# Questions at the CutA Interface: A Nanobody, One Variant at a Time

The target is CutA, the divalent-cation tolerance protein, from Shewanella.

Target sequence: MQNKLLLVITTLPSKESATELAKELIEKKLAACIQISAPVCSIYLWQDKVCEEQEYQLQIKCTQACYSVLEQTISQRHPYQVPEIIAIAINDGLPEYINWVNEVTST

Starting nanobody sequence: QVQLQESGGGLVQPGGSLRLSCAASGFTDSIAEMRWYRQAPGEEREFVAFIIVKSGTTNYADSVKGRFTISRDNGKNTLYLQMNSLKPEDTAVYFCVATERRGSPSWGQGTQVTVSS

Structure prediction before any mutation:
């Protein structure tokens, strides 16, 4: 039975920790494929000041069935106390790709 | 801003050991992860090891796995790199790096490690 696909976004402070988290998620079959961005510029308001910093975004393809365990794993491993973890529903895609994502992820 | 000062480098024979230290000062409470990099003359900087402050999770470059150990002290203001079974290819300047949740990474000045007979 085909699960609904999600694109999950999280952002890490270094390429090395982003790479190690991505590898762990794949090894645990919580995600099928993960892209790690080039450095992005993160801009946000903190204590009434605009802050700028460079980070690395993980673009995680997974299923709804894996999301709860995926989220917990990211939260445990992430260097930040309250990391960015958000999910976007994937409404459509190449059927063979969607099938592959369901085949390689658990539950 | 965090300031970093490395120490413990030097000359050692192949098969020997060294322990590098990196003292962190300033506003250290915001440090999310700490890393060691190294750079040999004419080479790009190479990742060696990291430690995530919150979880204590560590990982290593394949070239140093089993020989090097990254750690932090109980006060969490000093980063260490225990280097065992040293080889000539480990010769490099070793840099300590701290990454804060808010801000660019802070780099130390580097400490020279030379492995030769």
């Amino acid at each position: 039975m085909q699960n609904k696909l999600l694109l999950v976004i999280t952002t890490l402070p270094s390429k090395e920790s982003a790479t190690e988290l991505a590898k762990e998620l794949i090894e645990k079959k919580l995600a099928a494929c993960i892209q790690i961005s080039a450095p992005v510029c993160s801009i946000y308001l903190w204590q009434d000041k605009v802050c700028e910093e460079q980070e690395y975004q993980l673009q995680i393809k997974c299923t709804q069935a894996c999301y709860s365990v995926l989220e917990q794993t990211i939260s445990q491993r992430h260097p930040y106390q309250v990391p960015e973890i958000i999910a976007i529903a994937i409404n459509d895609g190449l059927p063979e790709y969607i099938n592959w994502v369901n085949e390689v992820t658990s539950t | 801003q965090v300031q970093l000062q490395e120490s413990g480098g030097g000359l050692v024979q192949p098969g020997g050991s060294l322990r590098l230290s990196c003292a962190a000062s300033g506003f250290t409470d915001s440090i999310a992860e700490m890393r060691w990099y190294r750079q040999a003359p004419g080479e790009e900087r190479e990742f060696v090891a990291f430690i995530i402050v919150k979880s204590g999770t560590t990982n290593y470059a394949d070239s140093v796995k089993g020989r090097f150990t990254i750690s932090r002290d109980n006060g969490k203001n000093t980063l260490y790199l225990q280097m065992n079974s040293l080889k000539p290819e480990d010769t490099a300047v070793y840099f300590c790096v701290a990454t804060e949740r808010r801000g660019s990474p802070s780099w130390g000045q580097g400490t020279q490690v030379t492995v030769s007979s």

Structures and binding effects alike come from a structure prediction model, so they are presumably reasonable guesses, not measurements.

## E33D and F50Q

The starting nanobody is the first parent, the design each variant is built on and compared with. In its CDR1, Glu33 hydrogen-bonds to the target's Ser14 and Ser17. In CDR2, Phe50 packs against the target's Glu16, Ser17 and Glu20. This variant shortens the acid with E33D and swaps the aromatic ring for a polar amide with F50Q. Can a shorter acid and a polar side chain do the same work?

Result: the pair is predicted to impair binding, and the parent stays. The model offers no reliable view of the new contacts. One inference is that glutamine gives up the greasy, aromatic surface of Phe50, but the two substitutions are not separated here.

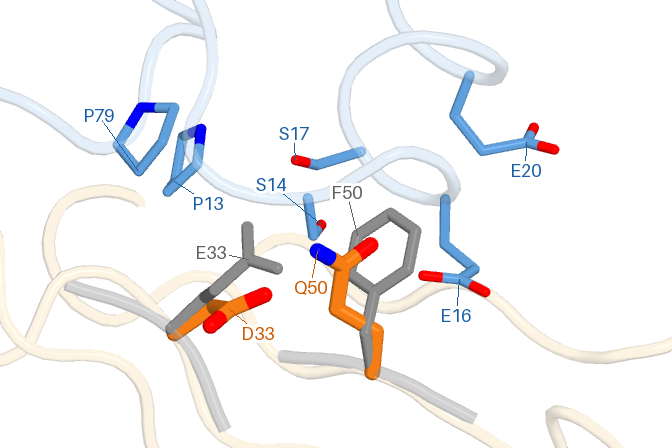
Close-up of E33D and F50Q near target residues Ser14, Glu16, Ser17 and Glu20, with the old side chains gray, the new ones orange and the target's residues blue. The close-ups each come from a single predicted structure, whose polar contacts are dashed; the text counts only contacts that most of the models share.

## I52E and K54G

Two more CDR2 positions come up on the same parent. Ile52 packs on the target's Pro79. The Lys54 side chain hydrogen-bonds to the backbone of the target's Ser75, His78 and Tyr80. I52E puts a charge where there was a hydrophobic side chain, and K54G removes a side chain altogether. What would you expect from the two together?

Result: binding is expected to be hurt, and the parent is kept. The new contacts cannot be read with confidence. Glycine has no side chain with which to replace lysine's hydrogen bonds, which probably contributes, though I52E may matter as much.

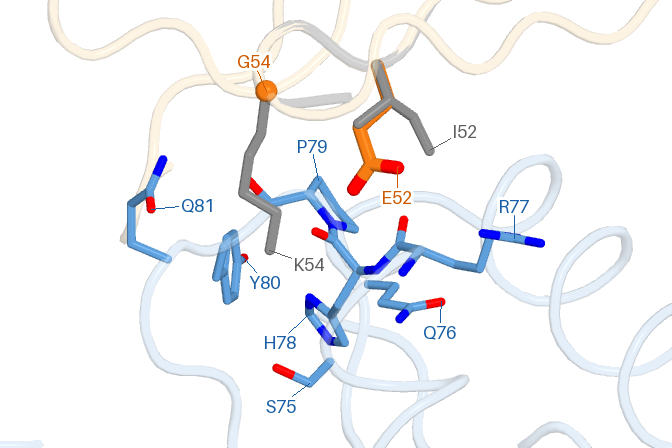
Close-up of I52E and K54G near target residues Ser75, His78, Pro79 and Tyr80.

## R101E and G103H

Now to CDR3, still on the starting design. Arg101 packs on the target's Tyr80, while Gly103 makes only slight contact with the target's Glu53. R101E reverses a charge, and G103H adds a ring where there was no side chain. Does the loop gain or lose?

Result: this variant is predicted to improve binding and becomes the parent. Glu101 still packs on Tyr80, and its side chain now hydrogen-bonds to the backbone of the target's Gln81. His103 lies at the edge of Tyr44, Trp46 and Glu53 without settling firmly on any of them. The added hydrogen bond may help, but the share owed to each substitution is unknown.

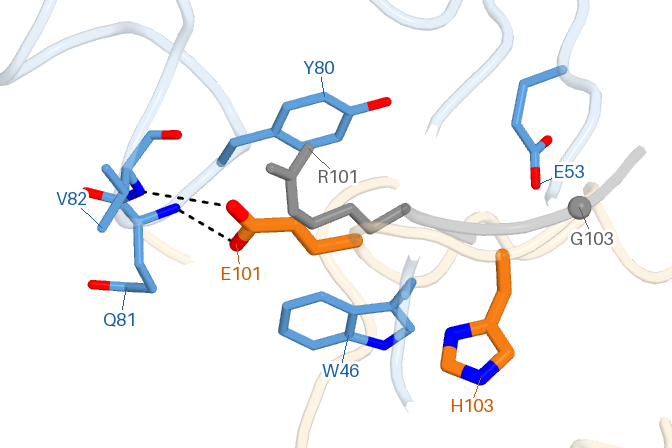
Close-up of R101E and G103H near target residues Trp46, Glu53, Tyr80 and Gln81.

## F50Y and E101R

The parent now carries Glu101 and His103. Phe50 still packs on the target's Glu16, Ser17 and Glu20, and Glu101 makes the contacts just described. F50Y adds one hydroxyl group to the ring, and E101R brings the original arginine back. Is a single hydroxyl a small matter here?

Result: binding is predicted to fall sharply, so the parent is unchanged. The model gives no dependable contacts for either new residue, so they cannot explain the drop, and the pair leaves the blame unassigned.

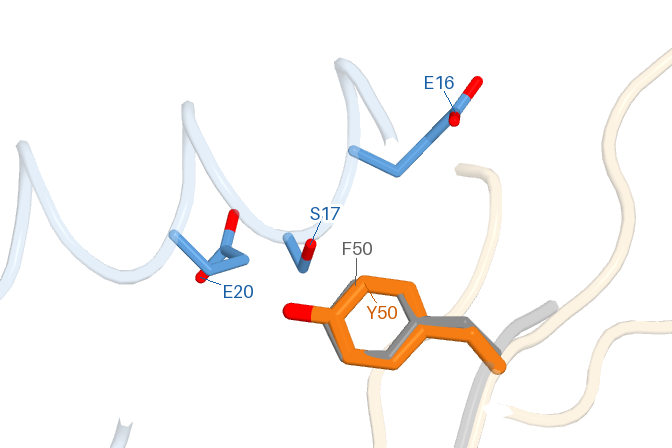
Close-up of F50Y near target residues Glu16, Ser17 and Glu20.

## T99D and E101R

E101R returns, this time with a different partner. In the parent, Thr99 of CDR3 packs on the target's Pro13, and Glu101 touches Tyr80 and the backbone of Gln81. T99D introduces a negative charge. Does the company E101R keeps change the answer?

Result: the variant is expected to help, and it becomes the parent with Asp99 and Arg101. Asp99 still packs on Pro13. Arg101 packs on Tyr80, and its side chain hydrogen-bonds to the backbone of the target's Val82. Elsewhere, the binder's Arg35 gains a salt bridge with the target's Glu16, and Arg102 gains packing on Cys51 and a backbone hydrogen bond to Glu53, while Ser104 loses its hydrogen bonds to Glu53. The new salt bridge is a plausible source of the gain. Since E101R is tolerated here, F50Y becomes the likelier culprit in the previous variant, though that is not proven.

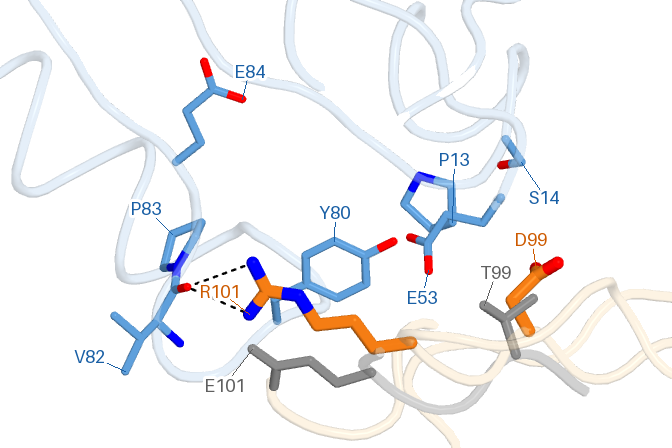
Close-up of T99D and E101R near target residues Pro13, Glu53, Tyr80 and Val82.

## R35S and R102I

Two arginines are replaced. In CDR1, Arg35 packs on the target's Ser14 and forms the salt bridge with Glu16. In CDR3, Arg102 packs on Tyr44, Trp46 and Cys51, and its backbone hydrogen-bonds to Glu53. R35S and R102I remove both positive charges. How much does the interface depend on them?

Result: a large loss of binding is predicted, and the parent remains. No trustworthy contacts emerge for the new residues. Serine has no charge to pair with Glu16, which is a reasonable part of the explanation, but the effect of R102I is mixed in.

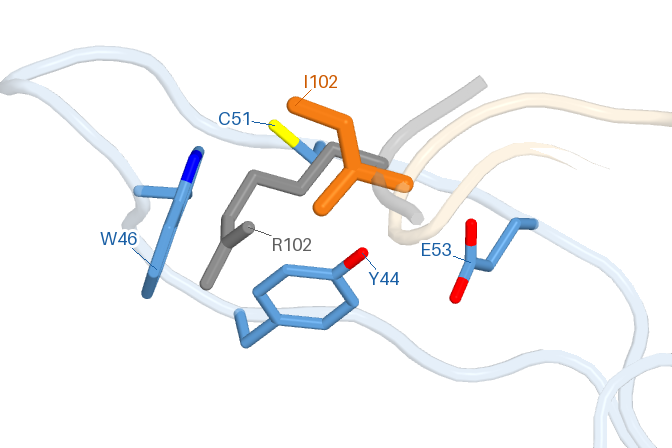
Close-up of R102I near target residues Tyr44, Trp46, Cys51 and Glu53.

## K54T and R102F

Lys54 still reaches the backbone of Ser75, His78 and Tyr80, and Arg102 still lies against Tyr44, Trp46 and Cys51. K54T shortens the first side chain and removes its charge; R102F offers an aromatic ring to an aromatic patch. Could the ring make up for the lost lysine?

Result: it does not appear to, for binding is predicted to be far weaker, and the parent holds. Phe102 keeps its packing on Tyr44 and Trp46, and its backbone hydrogen-bonds to Tyr44 and Glu53. Thr54 merely grazes His78 and Pro79. The missing lysine hydrogen bonds look like the more visible loss, though the pair does not isolate them.

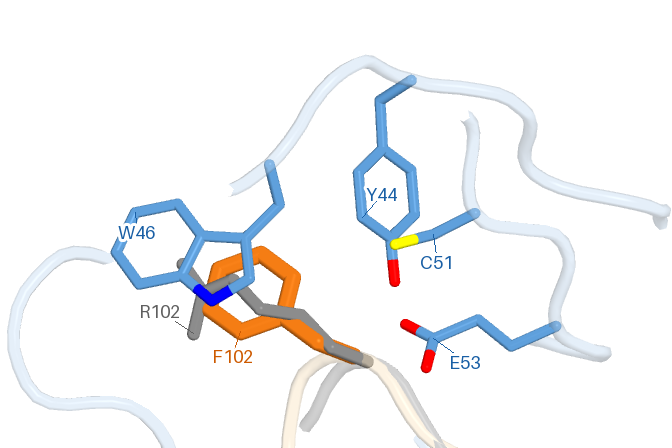
Close-up of R102F near target residues Tyr44, Trp46, Cys51 and Glu53.

## R101K and R102G

In the parent, Arg101 packs on Tyr80 and hydrogen-bonds to the backbone of Val82, beside Arg102 with its contacts to Tyr44, Trp46, Cys51 and Glu53. R101K keeps the positive charge, while R102G strips the neighboring side chain away. Does the loop need both arginines?

Result: binding is predicted to be about the same, so the parent is retained. Lys101 packs on Tyr44, Trp46 and Tyr80, and the backbone of Gly102 hydrogen-bonds to Tyr44 and Glu53. Perhaps lysine's contacts with the two aromatic residues offset the missing arginine side chain.

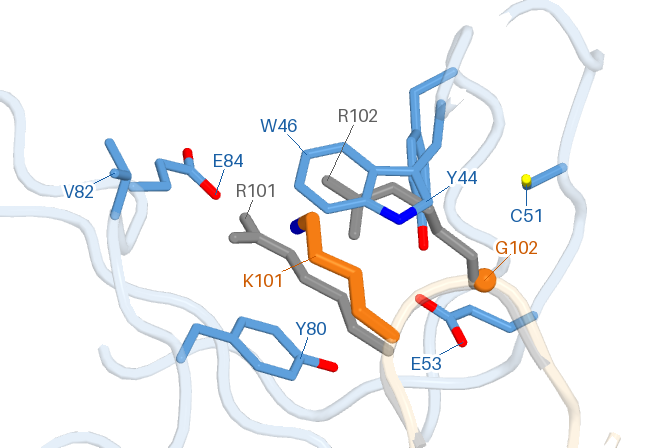
Close-up of R101K and R102G near target residues Tyr44, Trp46, Glu53 and Tyr80.

## F50W

Here is a single substitution, so whatever follows belongs to it. Phe50 packs on the target's Glu16, Ser17 and Glu20. F50W keeps the side chain aromatic but makes it larger. Is bigger better?

Result: this variant is predicted to impair binding, and the parent stays. Trp50 packs on the same three residues. Lys54 gains packing on Gln81, while Arg101 loses its hydrogen bond to the backbone of Val82. The contact list alone hardly accounts for the loss; the extra bulk may fit less well.

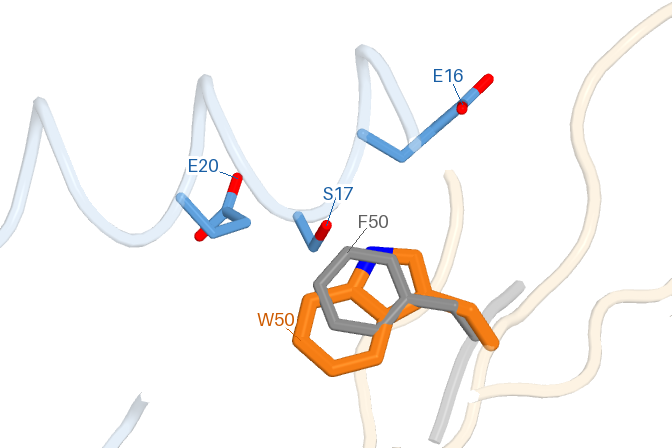
Close-up of F50W near target residues Glu16, Ser17 and Glu20.

## A32S and R35E

Both substitutions fall in CDR1. Ala32 packs on the target's Pro79 and Tyr80, and Arg35 packs on Ser14 and pairs with Glu16. A32S adds a polar hydroxyl, and R35E turns a positive charge negative. What happens when an acid faces an acid?

Result: binding is expected to be badly hurt, and the parent is unchanged. The new contacts are not resolved with any confidence. Repulsion between Glu35 and the target's Glu16 is a likely reason, with A32S as an unseparated companion.

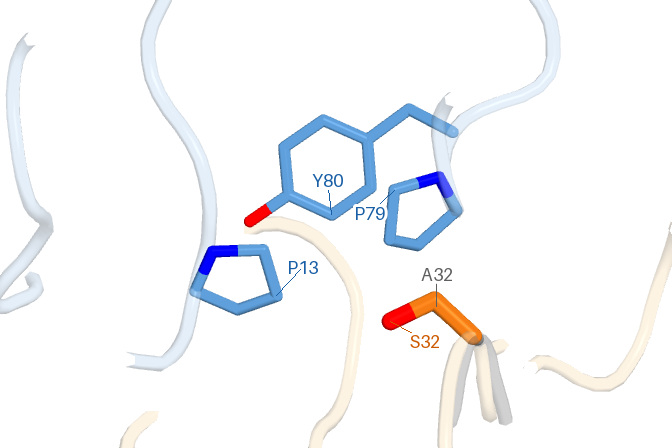
Close-up of A32S near target residues Pro13, Pro79 and Tyr80.

## A32V

Position 32 is now changed alone. Ala32 packs on Pro79 and Tyr80 of the target. A32V enlarges the side chain and keeps it hydrophobic. Is there room for it?

Result: the substitution is predicted to improve binding, and Val32 joins the parent. It packs on Pro13 as well as Pro79 and Tyr80, so greater hydrophobic contact is the probable reason. Farther off, Arg101 forms a salt bridge with Glu53 and gives up its hydrogen bond to the backbone of Val82, and Arg102 gains a hydrogen bond to Tyr44.

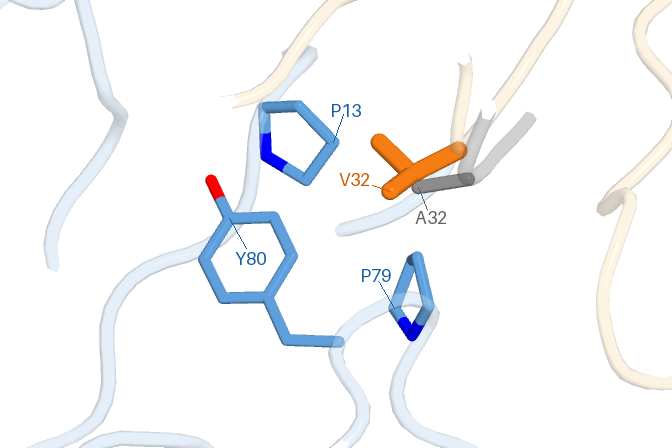
Close-up of A32V near target residues Pro13, Pro79 and Tyr80.

## I52F and S55G

Back in CDR2, Ile52 packs on Pro79, and Ser55 has no steady contact with the target. I52F swaps an aliphatic side chain for an aromatic one, and S55G removes a small polar side chain. Does either matter?

Result: together they are predicted to help, and both enter the parent. Phe52 packs on Ser17 as well as Pro79, and Gly55 still has no steady contact. Lys54 now packs on Pro79 and Arg101 on Glu53, while Val32 lets go of Pro79. Arg102 trades its side-chain hydrogen bond to Tyr44 for a backbone one. The wider reach of Phe52 is a fair explanation, but S55G could contribute unseen.

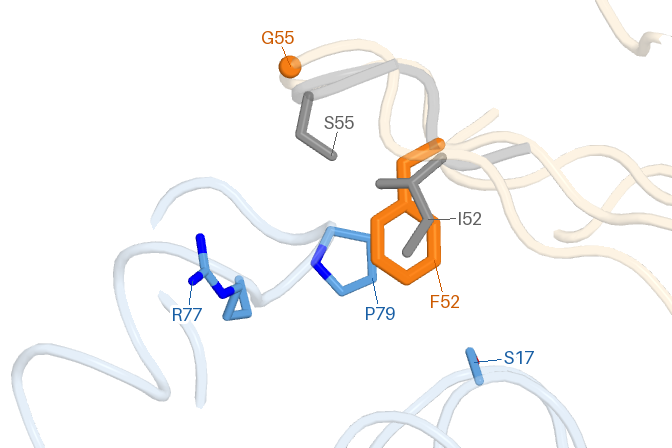
Close-up of I52F and S55G near target residues Ser17, Arg77 and Pro79.

## R101H and R102Y

Arg101 now packs on Glu53 and Tyr80 and has a salt bridge with Glu53. Arg102 packs on Tyr44, Trp46 and Cys51, with backbone hydrogen bonds to Tyr44 and Glu53. R101H and R102Y replace both with rings. Can rings hold this corner?

Result: binding is predicted to be impaired, and the parent stays. Yet many contacts survive: His101 packs on Glu53 and Tyr80 and hydrogen-bonds to Glu53, while Tyr102 keeps its predecessor's contacts and adds a hydrogen bond to Trp46. Histidine's weaker positive character may be a poorer match for Glu53, but the contacts do not settle the matter.

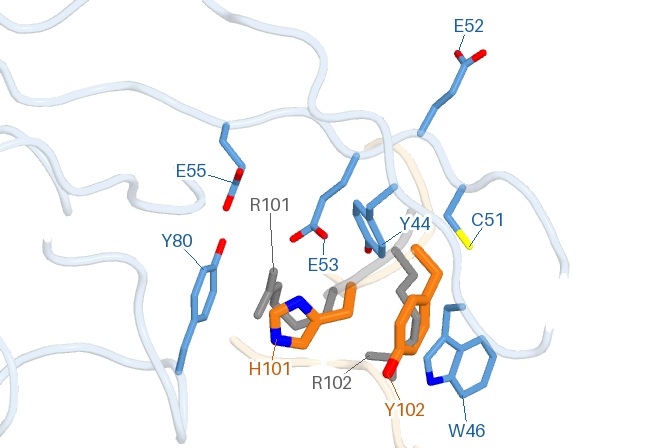
Close-up of R101H and R102Y near target residues Tyr44, Trp46, Glu53 and Tyr80.

## F50R and F52T

Phe50 packs on Glu16, Ser17 and Glu20; Phe52 packs on Ser17 and Pro79. F50R sets a positive charge near two target acids, and F52T shrinks an aromatic side chain to a small polar one. Does the attraction of opposite charges win?

Result: no, a severe loss is predicted, and the parent is kept. Arg50 packs on Glu16 and Ser17 but not Glu20, and Thr52 only skims Pro79. Glu33 loses its hydrogen bond to Ser17, and Lys54 its packing on Pro79. The loss of aromatic surface at both positions is the simplest inference.

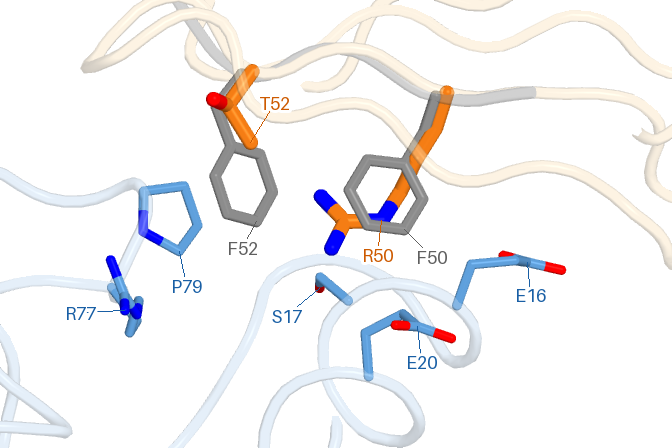
Close-up of F50R and F52T near target residues Glu16, Ser17, Glu20 and Pro79.

## R101M

This is another lone substitution. Arg101 packs on Glu53 and Tyr80 and forms the salt bridge with Glu53. R101M keeps a long side chain but removes its charge. Is length enough?

Result: binding is predicted to drop greatly, and the parent remains. Met101 packs on Tyr80 only. With no charge, it cannot form the salt bridge with Glu53, which is the likely cause.

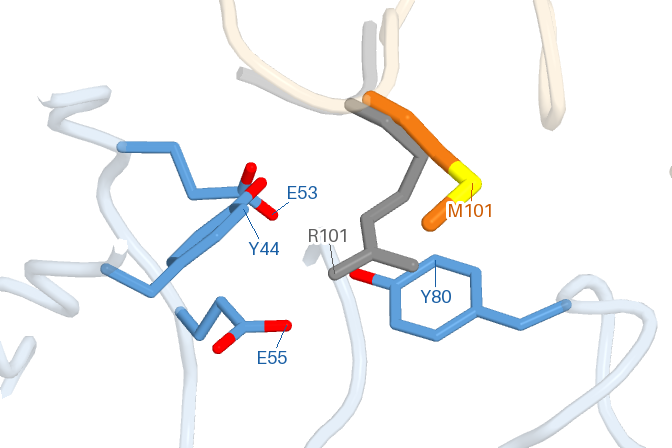
Close-up of R101M near target residues Tyr44, Glu53 and Tyr80.

## R35H and F50V

Arg35 packs on Ser14 and pairs with Glu16, close to where Phe50 packs on Glu16, Ser17 and Glu20. R35H and F50V make both side chains smaller. Will the smaller pair still cover this surface?

Result: the variant is expected to hurt binding severely, and the parent stays. The model does not place the new contacts convincingly. Valine offers less surface than phenylalanine, a possible factor, but R35H changes at the same time.

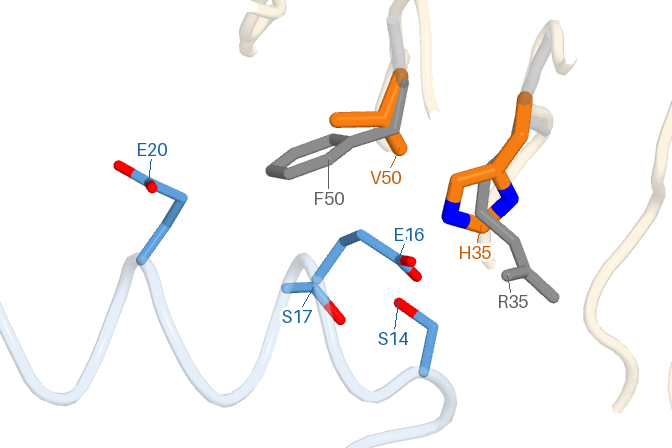
Close-up of R35H and F50V near target residues Ser14, Glu16, Ser17 and Glu20.

## V32F and F50L

Val32 packs on Pro13 and Tyr80, and Phe50 keeps its usual three partners. V32F enlarges one hydrophobic side chain, while F50L replaces the other's ring with an aliphatic group. If valine suits position 32, does phenylalanine suit it too?

Result: the pair is predicted to be far worse, so the parent is unchanged. No firm contacts are available to explain why, and either substitution could be responsible.

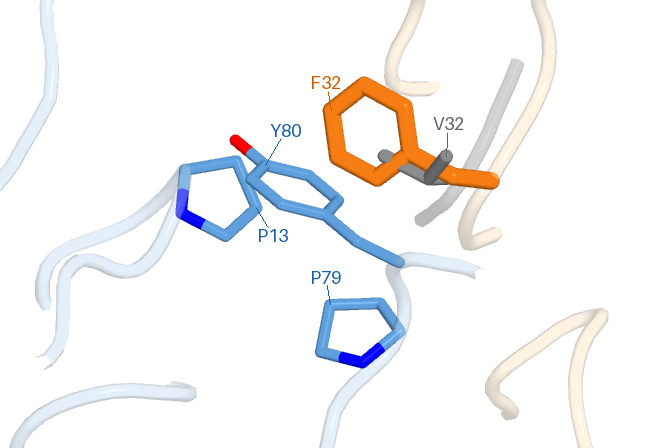
Close-up of V32F near target residues Pro13, Pro79 and Tyr80.

## E33N and R101W

Glu33 packs on Pro13 and hydrogen-bonds to Ser14 and Ser17, and Arg101 keeps its salt bridge with Glu53. E33N and R101W remove one charge of each sign. Can neutral side chains stand in?

Result: a heavy loss of binding is predicted, and the parent holds. The new contacts remain uncertain. Tryptophan cannot form a salt bridge with Glu53, which agrees with the R101M result, though E33N may add to the damage.

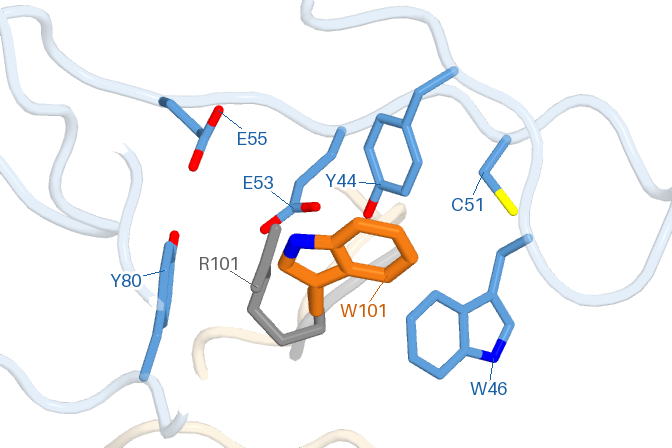
Close-up of R101W near target residues Tyr44, Trp46, Glu53 and Tyr80.

## F52W and N59L

Phe52 packs on Ser17 and Pro79. Asn59, also in CDR2, packs on Glu20 and hydrogen-bonds to it. F52W enlarges the ring, and N59L exchanges a polar side chain for a greasy one. Does more hydrophobic surface help?

Result: binding is predicted to be impaired, and the parent stands. Trp52 packs on the same two residues, while Leu59 packs on Glu20 without the hydrogen bond. Leucine's side chain cannot form one, which may explain the loss, though F52W is not cleared.

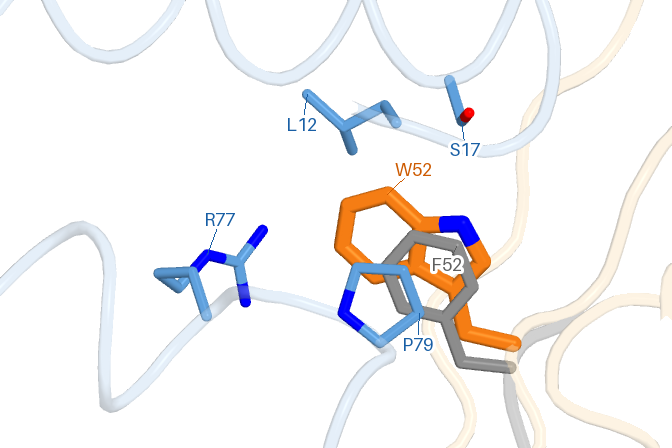
Close-up of F52W near target residues Ser17, Arg77 and Pro79.

## The final design

The overall best is the parent left standing after N59L and F52W. It differs from the starting nanobody by A32V, I52F, S55G, T99D and G103H, with Arg101 back as it began, and it is predicted to bind far better than the start.

Final sequence: QVQLQESGGGLVQPGGSLRLSCAASGFTDSIVEMRWYRQAPGEEREFVAFIFVKGGTTNYADSVKGRFTISRDNGKNTLYLQMNSLKPEDTAVYFCVADERRHSPSWGQGTQVTVSS

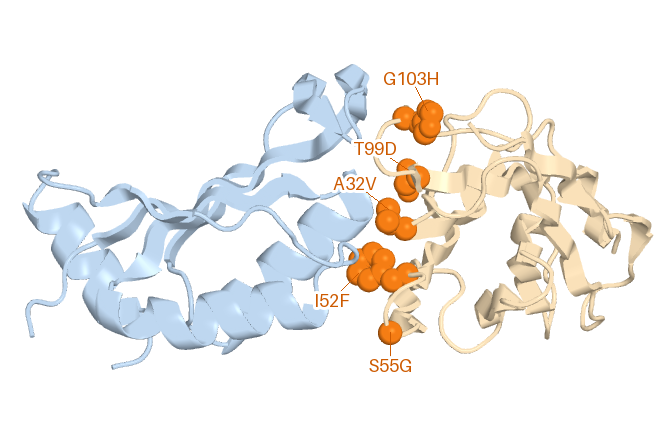
The whole final complex, with the target pale blue, the binder pale orange and the side chains that differ from the start shown as orange spheres.

## What this target wants from a binder

The predictions favor phenylalanine at position 50, against the target's Glu16, Ser17 and Glu20. Tryptophan alone is predicted to be worse there, and every other replacement sits in a losing pair. Position 52 also seems to suit phenylalanine, against Ser17 and Pro79, though its gain came with S55G. At position 32, a modest hydrophobic side chain works: valine beats alanine on its own, while phenylalanine appears only in a losing pair.

Charge matters around the target's acids. Arg35 faces Glu16, and all its replacements fare far worse, always in company. Arg101 faces Glu53, and losing its charge to methionine alone is very costly in the final setting. Even so, Glu101 appeared in an earlier improvement, and lysine held level alongside R102G. That same pair suggests the side chain of Arg102 is less essential than its many contacts imply.

Polar partners deserve care too. The predictions favor keeping Glu33 near Ser14 and Ser17, Lys54 for the target's backbone at Ser75, His78 and Tyr80, and Asn59 beside Glu20, although none of these was tested alone. Asp99 and His103 came in with improvements whose credit is shared.

What to avoid, then, is an acid facing Glu16, a neutral side chain in place of Arg101, and the assumption that a larger ring or a longer contact list means stronger predicted binding.